# Reshaping a nanobody against a peptidase M15A domain protein

The starting design was a 121-residue nanobody modelled against a peptidase M15A C-terminal domain-containing protein from Pseudomonadota.

Target sequence: MPLNWSDYPNFSAYEFACKCGQCNGRADMNPEFMAKLQELRNFVGPMRITSGFRCRNHPVEKNKKRPGAHSLGLAADIVPLKARRYDLLTTISDMRFKGIGVAKTFIHIDEGHPYAYRPASWSY

Starting nanobody: EVQLVESGGGLVQAGGSLRLSCAASGRTSSISVVGWFRQAPGKERTFVARISRSYDLTYYADSVKGRFTISRDNAKNTVYLQMNSLKPEDTAIYYCAAILLGTGDWDFGYWGQGTQVTVSS

Folding the sequences together gives this model.
Amino acid sequence: MPLNWSDYPNFSAYEFACKCGQCNGRADMNPEFMAKLQELRNFVGPMRITSGFRCRNHPVEKNKKRPGAHSLGLAADIVPLKARRYDLLTTISDMRFKGIGVAKTFIHIDEGHPYAYRPASWSY
Amino acid sequence: EVQLVESGGGLVQAGGSLRLSCAASGRTSSISVVGWFRQAPGKERTFVARISRSYDLTYYADSVKGRFTISRDNAKNTVYLQMNSLKPEDTAIYYCAAILLGTGDWDFGYWGQGTQVTVSS
């Protein structure tokens, strides 16, 4: 069933749309992941989504043998707009998100996928 | 909708303790986050603490860490603020406030009427 984006009032499909240029901006996010992300947003405050869904034609995904968490709608790259990065990371860990990637300008979170060891954390 | 009622305020000597309650009624299963805020005379309202309904998340303002504890009893639809080691600067009207699931507002959209806390020196 397609997502009802009104269940996630702080987020729109546009924010999660694939940026490959070939899939008409698909935003096929997993509903359980989106509910958890909305709970995170309610607690830590506003955030910018720098990456959401990535179809198999996305430049990051097209050379992979298996779909990653972004291709399954189970991941987002986020930037806090009000909270400190430390408090965001603490909250992400307390909520038991399965994957945590720390970059200089964004935080990746995911709920895993069949081909990755989780729970896990890493840096870029 | 949701209604919030604070109680437990009063007059206490410095160093003392008070426990505030925030009782929720209405669509209480829709509550996502409850926060405590305070407003001293002539000052802007400031954040004190917040707690999530799920995931046991708590967060405190630096000025109250180690002295105040926020907790919840979901069966009673009540959130508590245990205030220990009270100081005269904790004197304020204390408000509870809520964010509901599905509303999408991060800003707390539902507020109680407040309860006065006065800490004498």

All structures and effects on binding were computed, not measured. Residues are numbered sequentially along each chain, without an antibody numbering scheme.

The nanobody sat over the target's helical residues Asn42 and Phe43, using all three binding loops. Val33 in CDR1 touched both, while Arg50, Ser52, Leu57 and Tyr59 in CDR2 gathered around Phe43. Trp106 in CDR3 reached from Asn42 onto the adjoining target loop. Each mutant was made from the best design so far, called the parent, and compared with it.

## Mutant 1

Serine went in place of the binder's Arg50, and arginine in place of Tyr55. Arg50 had rested on target Phe43 and hydrogen-bonded to its backbone, while Tyr55 had lain against target Lys36, Glu39 and Met95.

The changes left the predicted hold far looser and were discarded. No reliable pose emerged. Serine was probably too short to replace arginine's contacts, though either change could have been responsible.

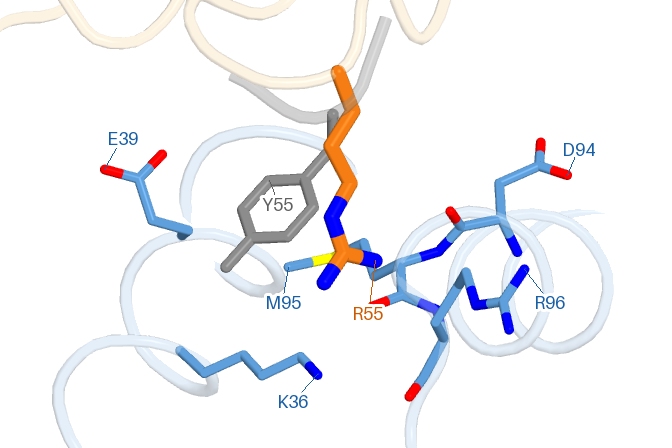
Arginine (orange) in place of Tyr55 (gray) is overlaid on the parent's pose near target Lys36, Glu39 and Met95 (blue). Throughout, dashed lines are the polar contacts of just the one model drawn; the description keeps to bonds found in a majority of the models.

## Mutant 2

The binder received valine in place of Leu57 and serine in place of Gly104. Leu57 had touched target Phe43, Thr91, Asp94 and Met95, and the Gly104 backbone had hydrogen-bonded to target Asn10.

This mutant was predicted to be about as able to bind as the parent, which was retained. Val57 kept those contacts except Thr91, and Ser104 kept the backbone bond. A smaller hydrophobic residue apparently sufficed at 57.

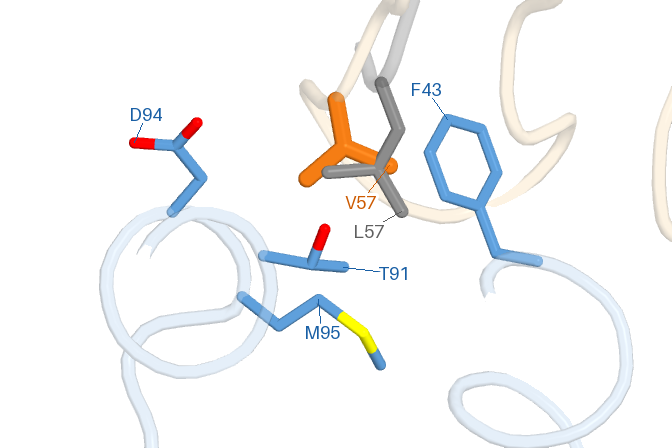
Valine in place of Leu57 is shown with target Phe43, Thr91, Asp94 and Met95.

## Mutant 3

Alanine went in place of Val33, phenylalanine in place of Tyr55, and asparagine in place of both Gly104 and Asp105. On the target, Val33 had touched Asn42 and Phe43, Tyr55 had met Lys36, Glu39 and Met95, and Gly104 had bonded to Asn10, which Asp105 only grazed.

The combination seemed to diminish predicted affinity greatly and was dropped. The binder could not be placed with confidence. Trimming Val33 may have loosened the central packing, but that change was not isolated.

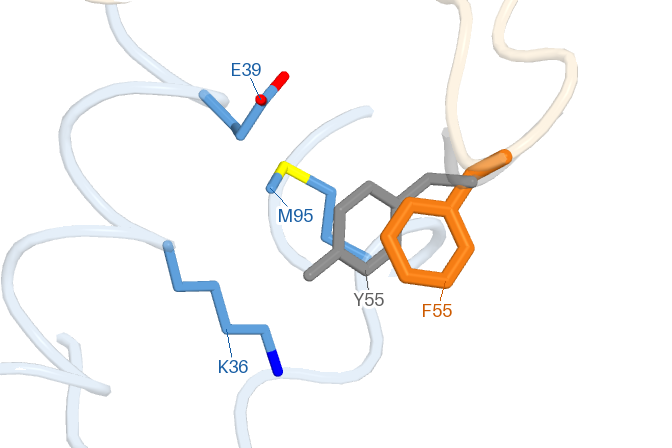
Phenylalanine in place of Tyr55 is overlaid on the parent's pose beside target Lys36, Glu39 and Met95.

## Mutant 4

This binder carried leucine in place of Arg50, serine in place of Ile51, tryptophan in place of Tyr55 and phenylalanine in place of Trp106. Arg50 had bonded to target Phe43, Ile51 had brushed it, and Tyr55 had covered the patch around target Glu39. Trp106 had hydrogen-bonded to the target's Asn42 backbone and lain across Val44, Gly45, Pro46 and Lys82.

Its computed affinity was far lower, so the parent stayed. There was no dependable pose to inspect. Leucine and phenylalanine side chains cannot donate hydrogen bonds, so links to the target's backbone were probably forfeited.

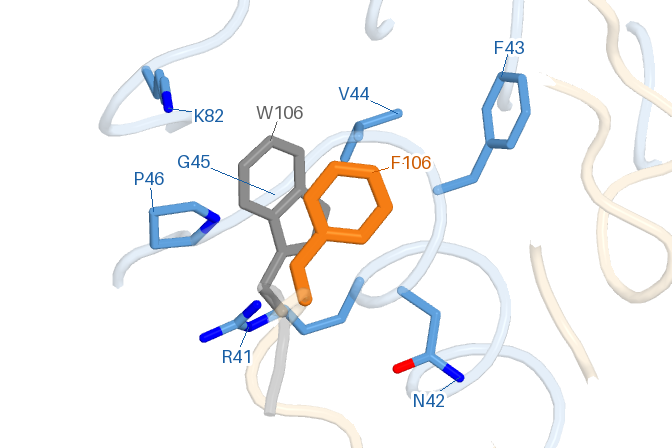
Phenylalanine in place of Trp106 is overlaid on the parent's pose near target Asn42, Pro46 and Lys82.

## Mutant 5

Glutamate went in place of Tyr55, and histidine in place of Leu101. Tyr55 had leaned on target Lys36, Glu39 and Met95, whereas Leu101 had scarcely reached target Glu39 and Asn42.

With these changes, predicted binding declined sharply, and neither was kept. His101 met target Pro9 and Gln38 and hydrogen-bonded to Asn42, but Glu55 only skimmed target Glu39. The CDR3 backbone bonds rearranged, binder Ser32 lost its bond to Asn42, and Leu57 left target Asp94. Losing the aromatic ring and bringing like charges together plausibly outweighed the gains.

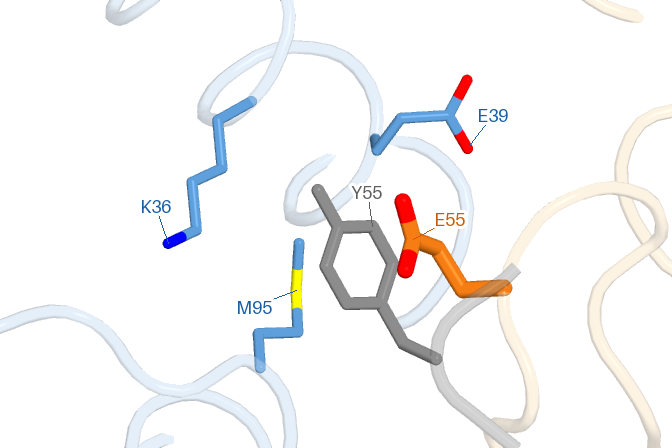
Glutamate in place of Tyr55 is shown with target Lys36, Glu39 and Met95.

## Mutant 6

The changes were aspartate in place of Tyr59 and glutamine in place of Trp106. Tyr59 had touched target Phe43 and hydrogen-bonded to Asp87, while Trp106 had covered target Asn42 and the adjoining loop.

The pair left the modelled grip far looser, with no trustworthy pose, and was set aside. Both aromatic surfaces were gone, and Asp59 may also have repelled target Asp87.

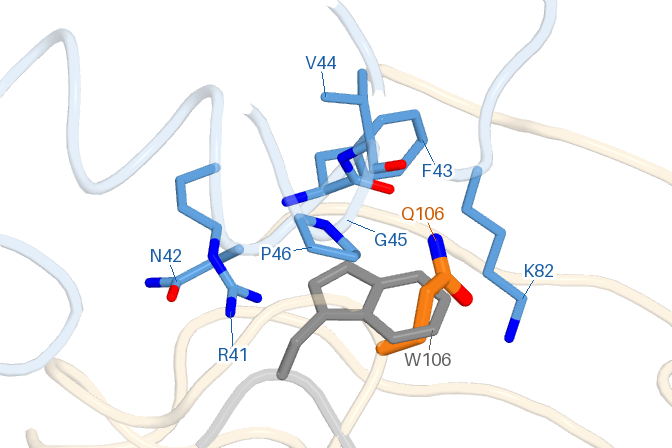
Glutamine in place of Trp106 is overlaid on the parent's pose by target Asn42, Gly45 and Pro46.

## Mutant 7

Tryptophan went in place of Ser52, tyrosine in place of Leu101, and valine in place of both Leu57 and Gly104. Ser52 and Leu57 had contacted target Phe43, Leu101 had grazed target Glu39 and Asn42, and Gly104 had bonded to target Asn10.

The mutant was expected to be much less able to bind and went no further. Its placement was uncertain. Since Val57 had been tolerated in mutant 2, suspicion fell on the other changes, perhaps tryptophan crowding Phe43.

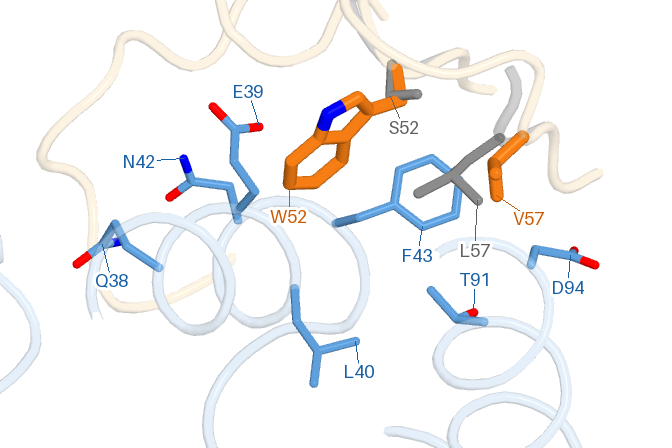
Valine in place of Leu57 and tryptophan in place of Ser52 are overlaid on the parent's pose near target Glu39, Phe43 and Thr91.

## Mutant 8

The binder took arginine in place of Leu57 and valine in place of Tyr59. Both old residues had rested against target Phe43, with Tyr59 also bonding to target Asp87.

These changes appeared to diminish computed affinity severely and were rejected. No convincing pose was found. A charged residue and a shortened one probably made a poorer hydrophobic cover for Phe43.

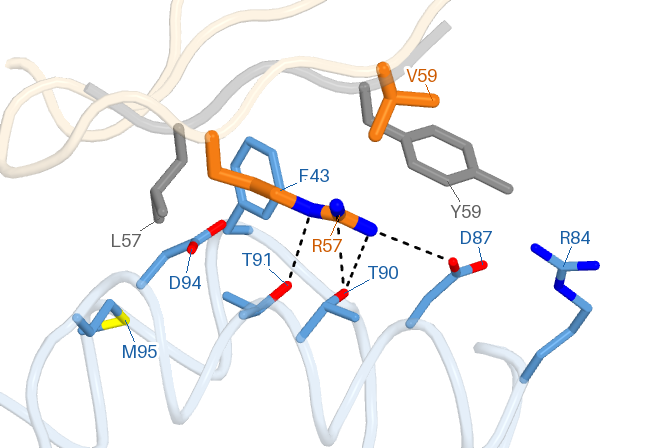
Arginine in place of Leu57 and valine in place of Tyr59 are shown with target Phe43, Asp87, Thr91 and Asp94.

## Mutant 9

Lysine went in place of Arg50, glutamate in place of Leu57, leucine in place of Gly102 and histidine in place of Asp105. Arg50 and Leu57 had flanked target Phe43, while Gly102 and Asp105 had brushed target Pro9 and Asn10, respectively.

Predicted affinity was far below that of the parent, which remained. No pose was credible enough to explain why, although glutamate would be an awkward neighbour for the target's nonpolar Phe43 and acidic Asp94.

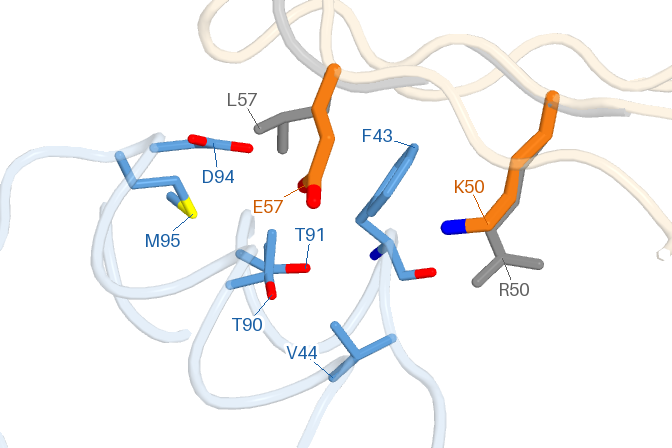
Glutamate in place of Leu57 and lysine in place of Arg50 are overlaid on the parent's pose near target Phe43, Asp94 and Met95.

## Mutant 10

CDR3 received methionine in place of Ile99, phenylalanine in place of Leu101, asparagine in place of Gly102 and arginine in place of Gly104. The first three had made only glancing contact around target Asn42, Glu39 and Pro9. Gly104 had bonded to target Asn10.

When these entered the parent, predicted binding improved greatly, and this mutant became the new parent. Met99 settled against target Asn42. Phe101 lay along target Ala35, Gln38 and Glu39, its backbone hydrogen-bonding to Asn42. Asn102 and Arg104 met target Pro9, and the backbone bond to Asn10 survived. Together, the longer side chains probably filled out a loosely fitted edge.

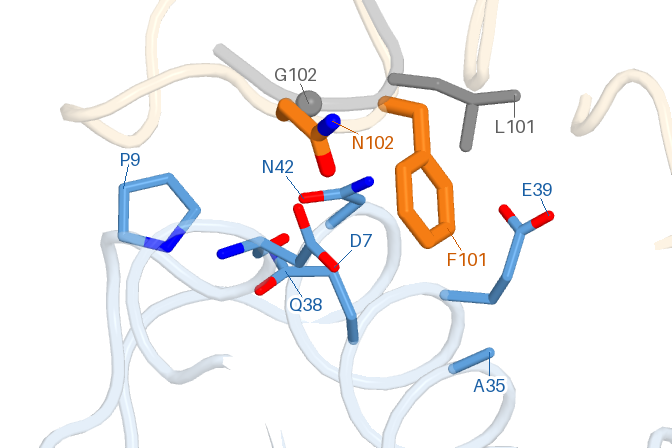
Phenylalanine in place of Leu101 and asparagine in place of Gly102 are shown with target Pro9, Ala35, Gln38, Glu39 and Asn42.

## Mutant 11

Leucine went in place of Arg50, asparagine in place of Leu57, proline in place of Tyr59 and arginine in place of Trp106. The first three had surrounded target Phe43, and Trp106 had bonded to target Asn42.

The set left the predicted hold far weaker and was abandoned. No clear pose remained, presumably because so much central packing had been replaced at once.

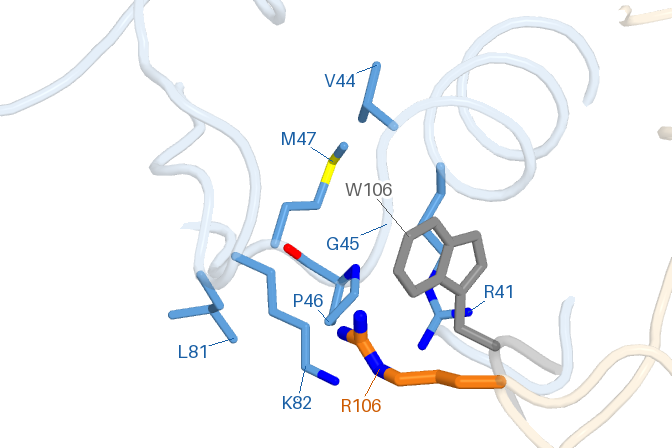
Arginine in place of Trp106 is overlaid on the parent's pose near target Val44, Pro46 and Lys82.

## Mutant 12

This binder had lysine in place of Ser54 and tyrosine in place of Phe108. Ser54 had lightly touched target Glu39, and Phe108 had made no consistent target contact.

The mutant was predicted to be better able to bind, and both changes were carried forward. Lys54 still only grazed Glu39, and Tyr108 found no lasting partner. The contacts did not explain the gain, though attraction between lysine and glutamate may have contributed.

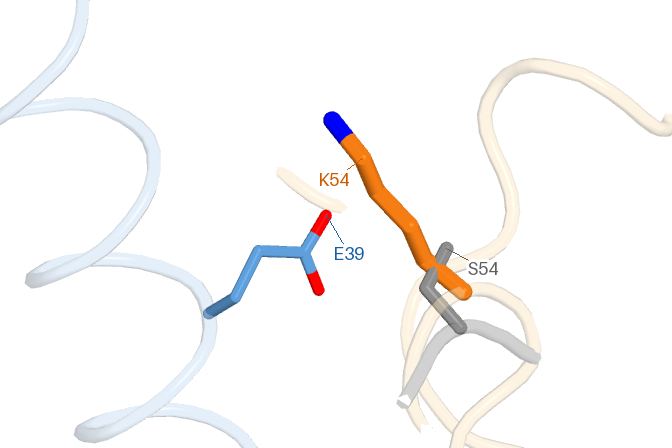
Lysine in place of Ser54 is shown with target Glu39.

## Mutant 13

Leucine went in place of both Thr58 and Phe101, tyrosine in place of Leu100, and threonine in place of Arg104. Thr58 and Leu100 had skimmed target Phe43 and Asn42, respectively. In this parent, Phe101 had lain against target Tyr8, Ala35, Gln38 and Glu39, and Arg104 had bonded to target Asn10.

The changes seemed to diminish predicted affinity and were not kept. Leu58 and Tyr100 stayed marginal. Leu101 made backbone bonds to target Gln38 and Asn42 but lacked the ring's packing, and Thr104 lost the Asn10 bond. Either loss could have mattered.

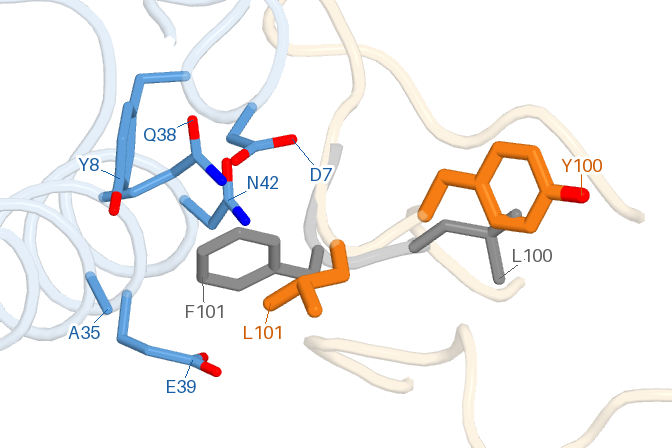
Leucine in place of Phe101 and tyrosine in place of Leu100 are shown with target Tyr8, Ala35, Gln38, Glu39 and Asn42.

## Mutant 14

Alanine went in place of Thr103, and glycine in place of Asp105. The Thr103 backbone had hydrogen-bonded to target Asn10, while Asp105 had hardly reached target Asn10 and Arg41.

Computed affinity was higher, making this mutant the parent. Ala103 kept its bond, and the Gly105 backbone bonded to both Asn10 and Arg41. Phe101 gained a backbone bond to target Gln38, although Arg104 lost its own to Asn10. Smaller residues may have let the loop's backbone settle closer.

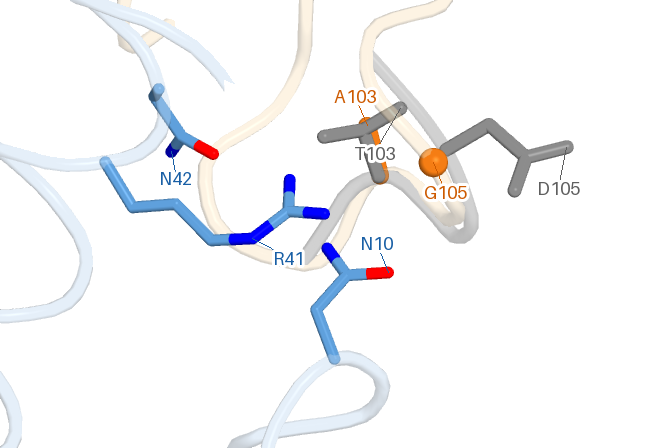
Alanine in place of Thr103 and glycine in place of Asp105 are shown with target Asn10, Arg41 and Asn42.

## Mutant 15

The binder received serine in place of Tyr55 and histidine in place of Tyr59. Tyr55 had covered target Lys36, Glu39 and Met95, and Tyr59 had engaged target Phe43 and Asp87.

Once these were introduced, modelled binding declined steeply, so the parent stood. His59 preserved the tyrosine's contacts, whereas Ser55 traded its packing for a hydrogen bond to Glu39. Binder Asp62 gained a salt bridge to target Arg84, and Phe101 reached target Pro9. However, Ser32 and Arg50 lost bonds to target Glu39 and Phe43, respectively, and Met99 lost its packing against target Asn42. Removing the ring at 55 may have unsettled the central fit.

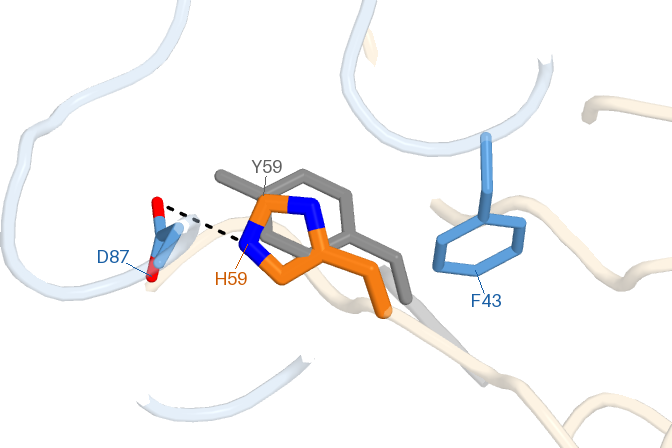
Histidine in place of Tyr59 is shown with target Phe43 and Asp87.

## What this target wants from a binder

The best design was mutant 14, which combined its own changes with those of mutants 10 and 12 and was predicted to bind far better than the start.

Final sequence: EVQLVESGGGLVQAGGSLRLSCAASGRTSSISVVGWFRQAPGKERTFVARISRKYDLTYYADSVKGRFTISRDNAKNTVYLQMNSLKPEDTAIYYCAAMLFNARGWDYGYWGQGTQVTVSS

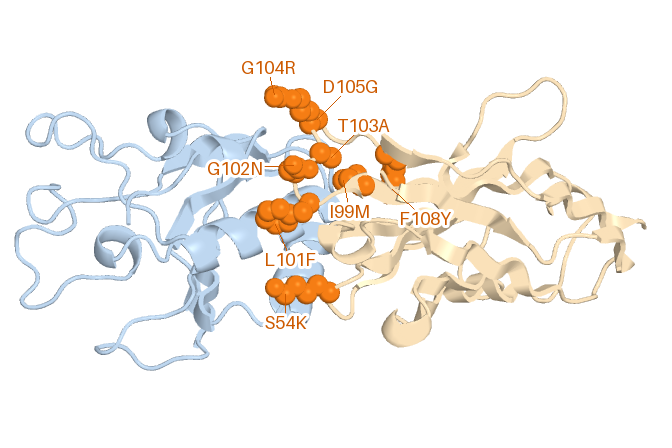
The final complex is shown with the target pale blue, the binder pale orange and side chains differing from the start as orange spheres.

The predictions favored preserving the core around target Asn42 and Phe43. On the binder, that meant small residues at 32 and 52, hydrophobic ones at 33 and 57, aromatic rings at 55 and 59, and Arg50 and Trp106 bonding to the target's backbone.

They also favored a fuller CDR3, with Met99 and an aromatic Phe101 along the target helix, and Asn102 and Arg104 against target Pro9. Small residues at 103 and 105 suited backbone bonding to target Asn10 and Arg41. Lys54 and Tyr108 helped jointly, for unclear reasons.

The predictions disfavored combinations that replaced Arg50, Tyr55, Tyr59 or Trp106, put bulk at 52 or charge at 57, or brought acidic side chains near target Glu39, Asp87 or Asp94. Because every mutant carried several changes, these preferences for individual positions remain inferences.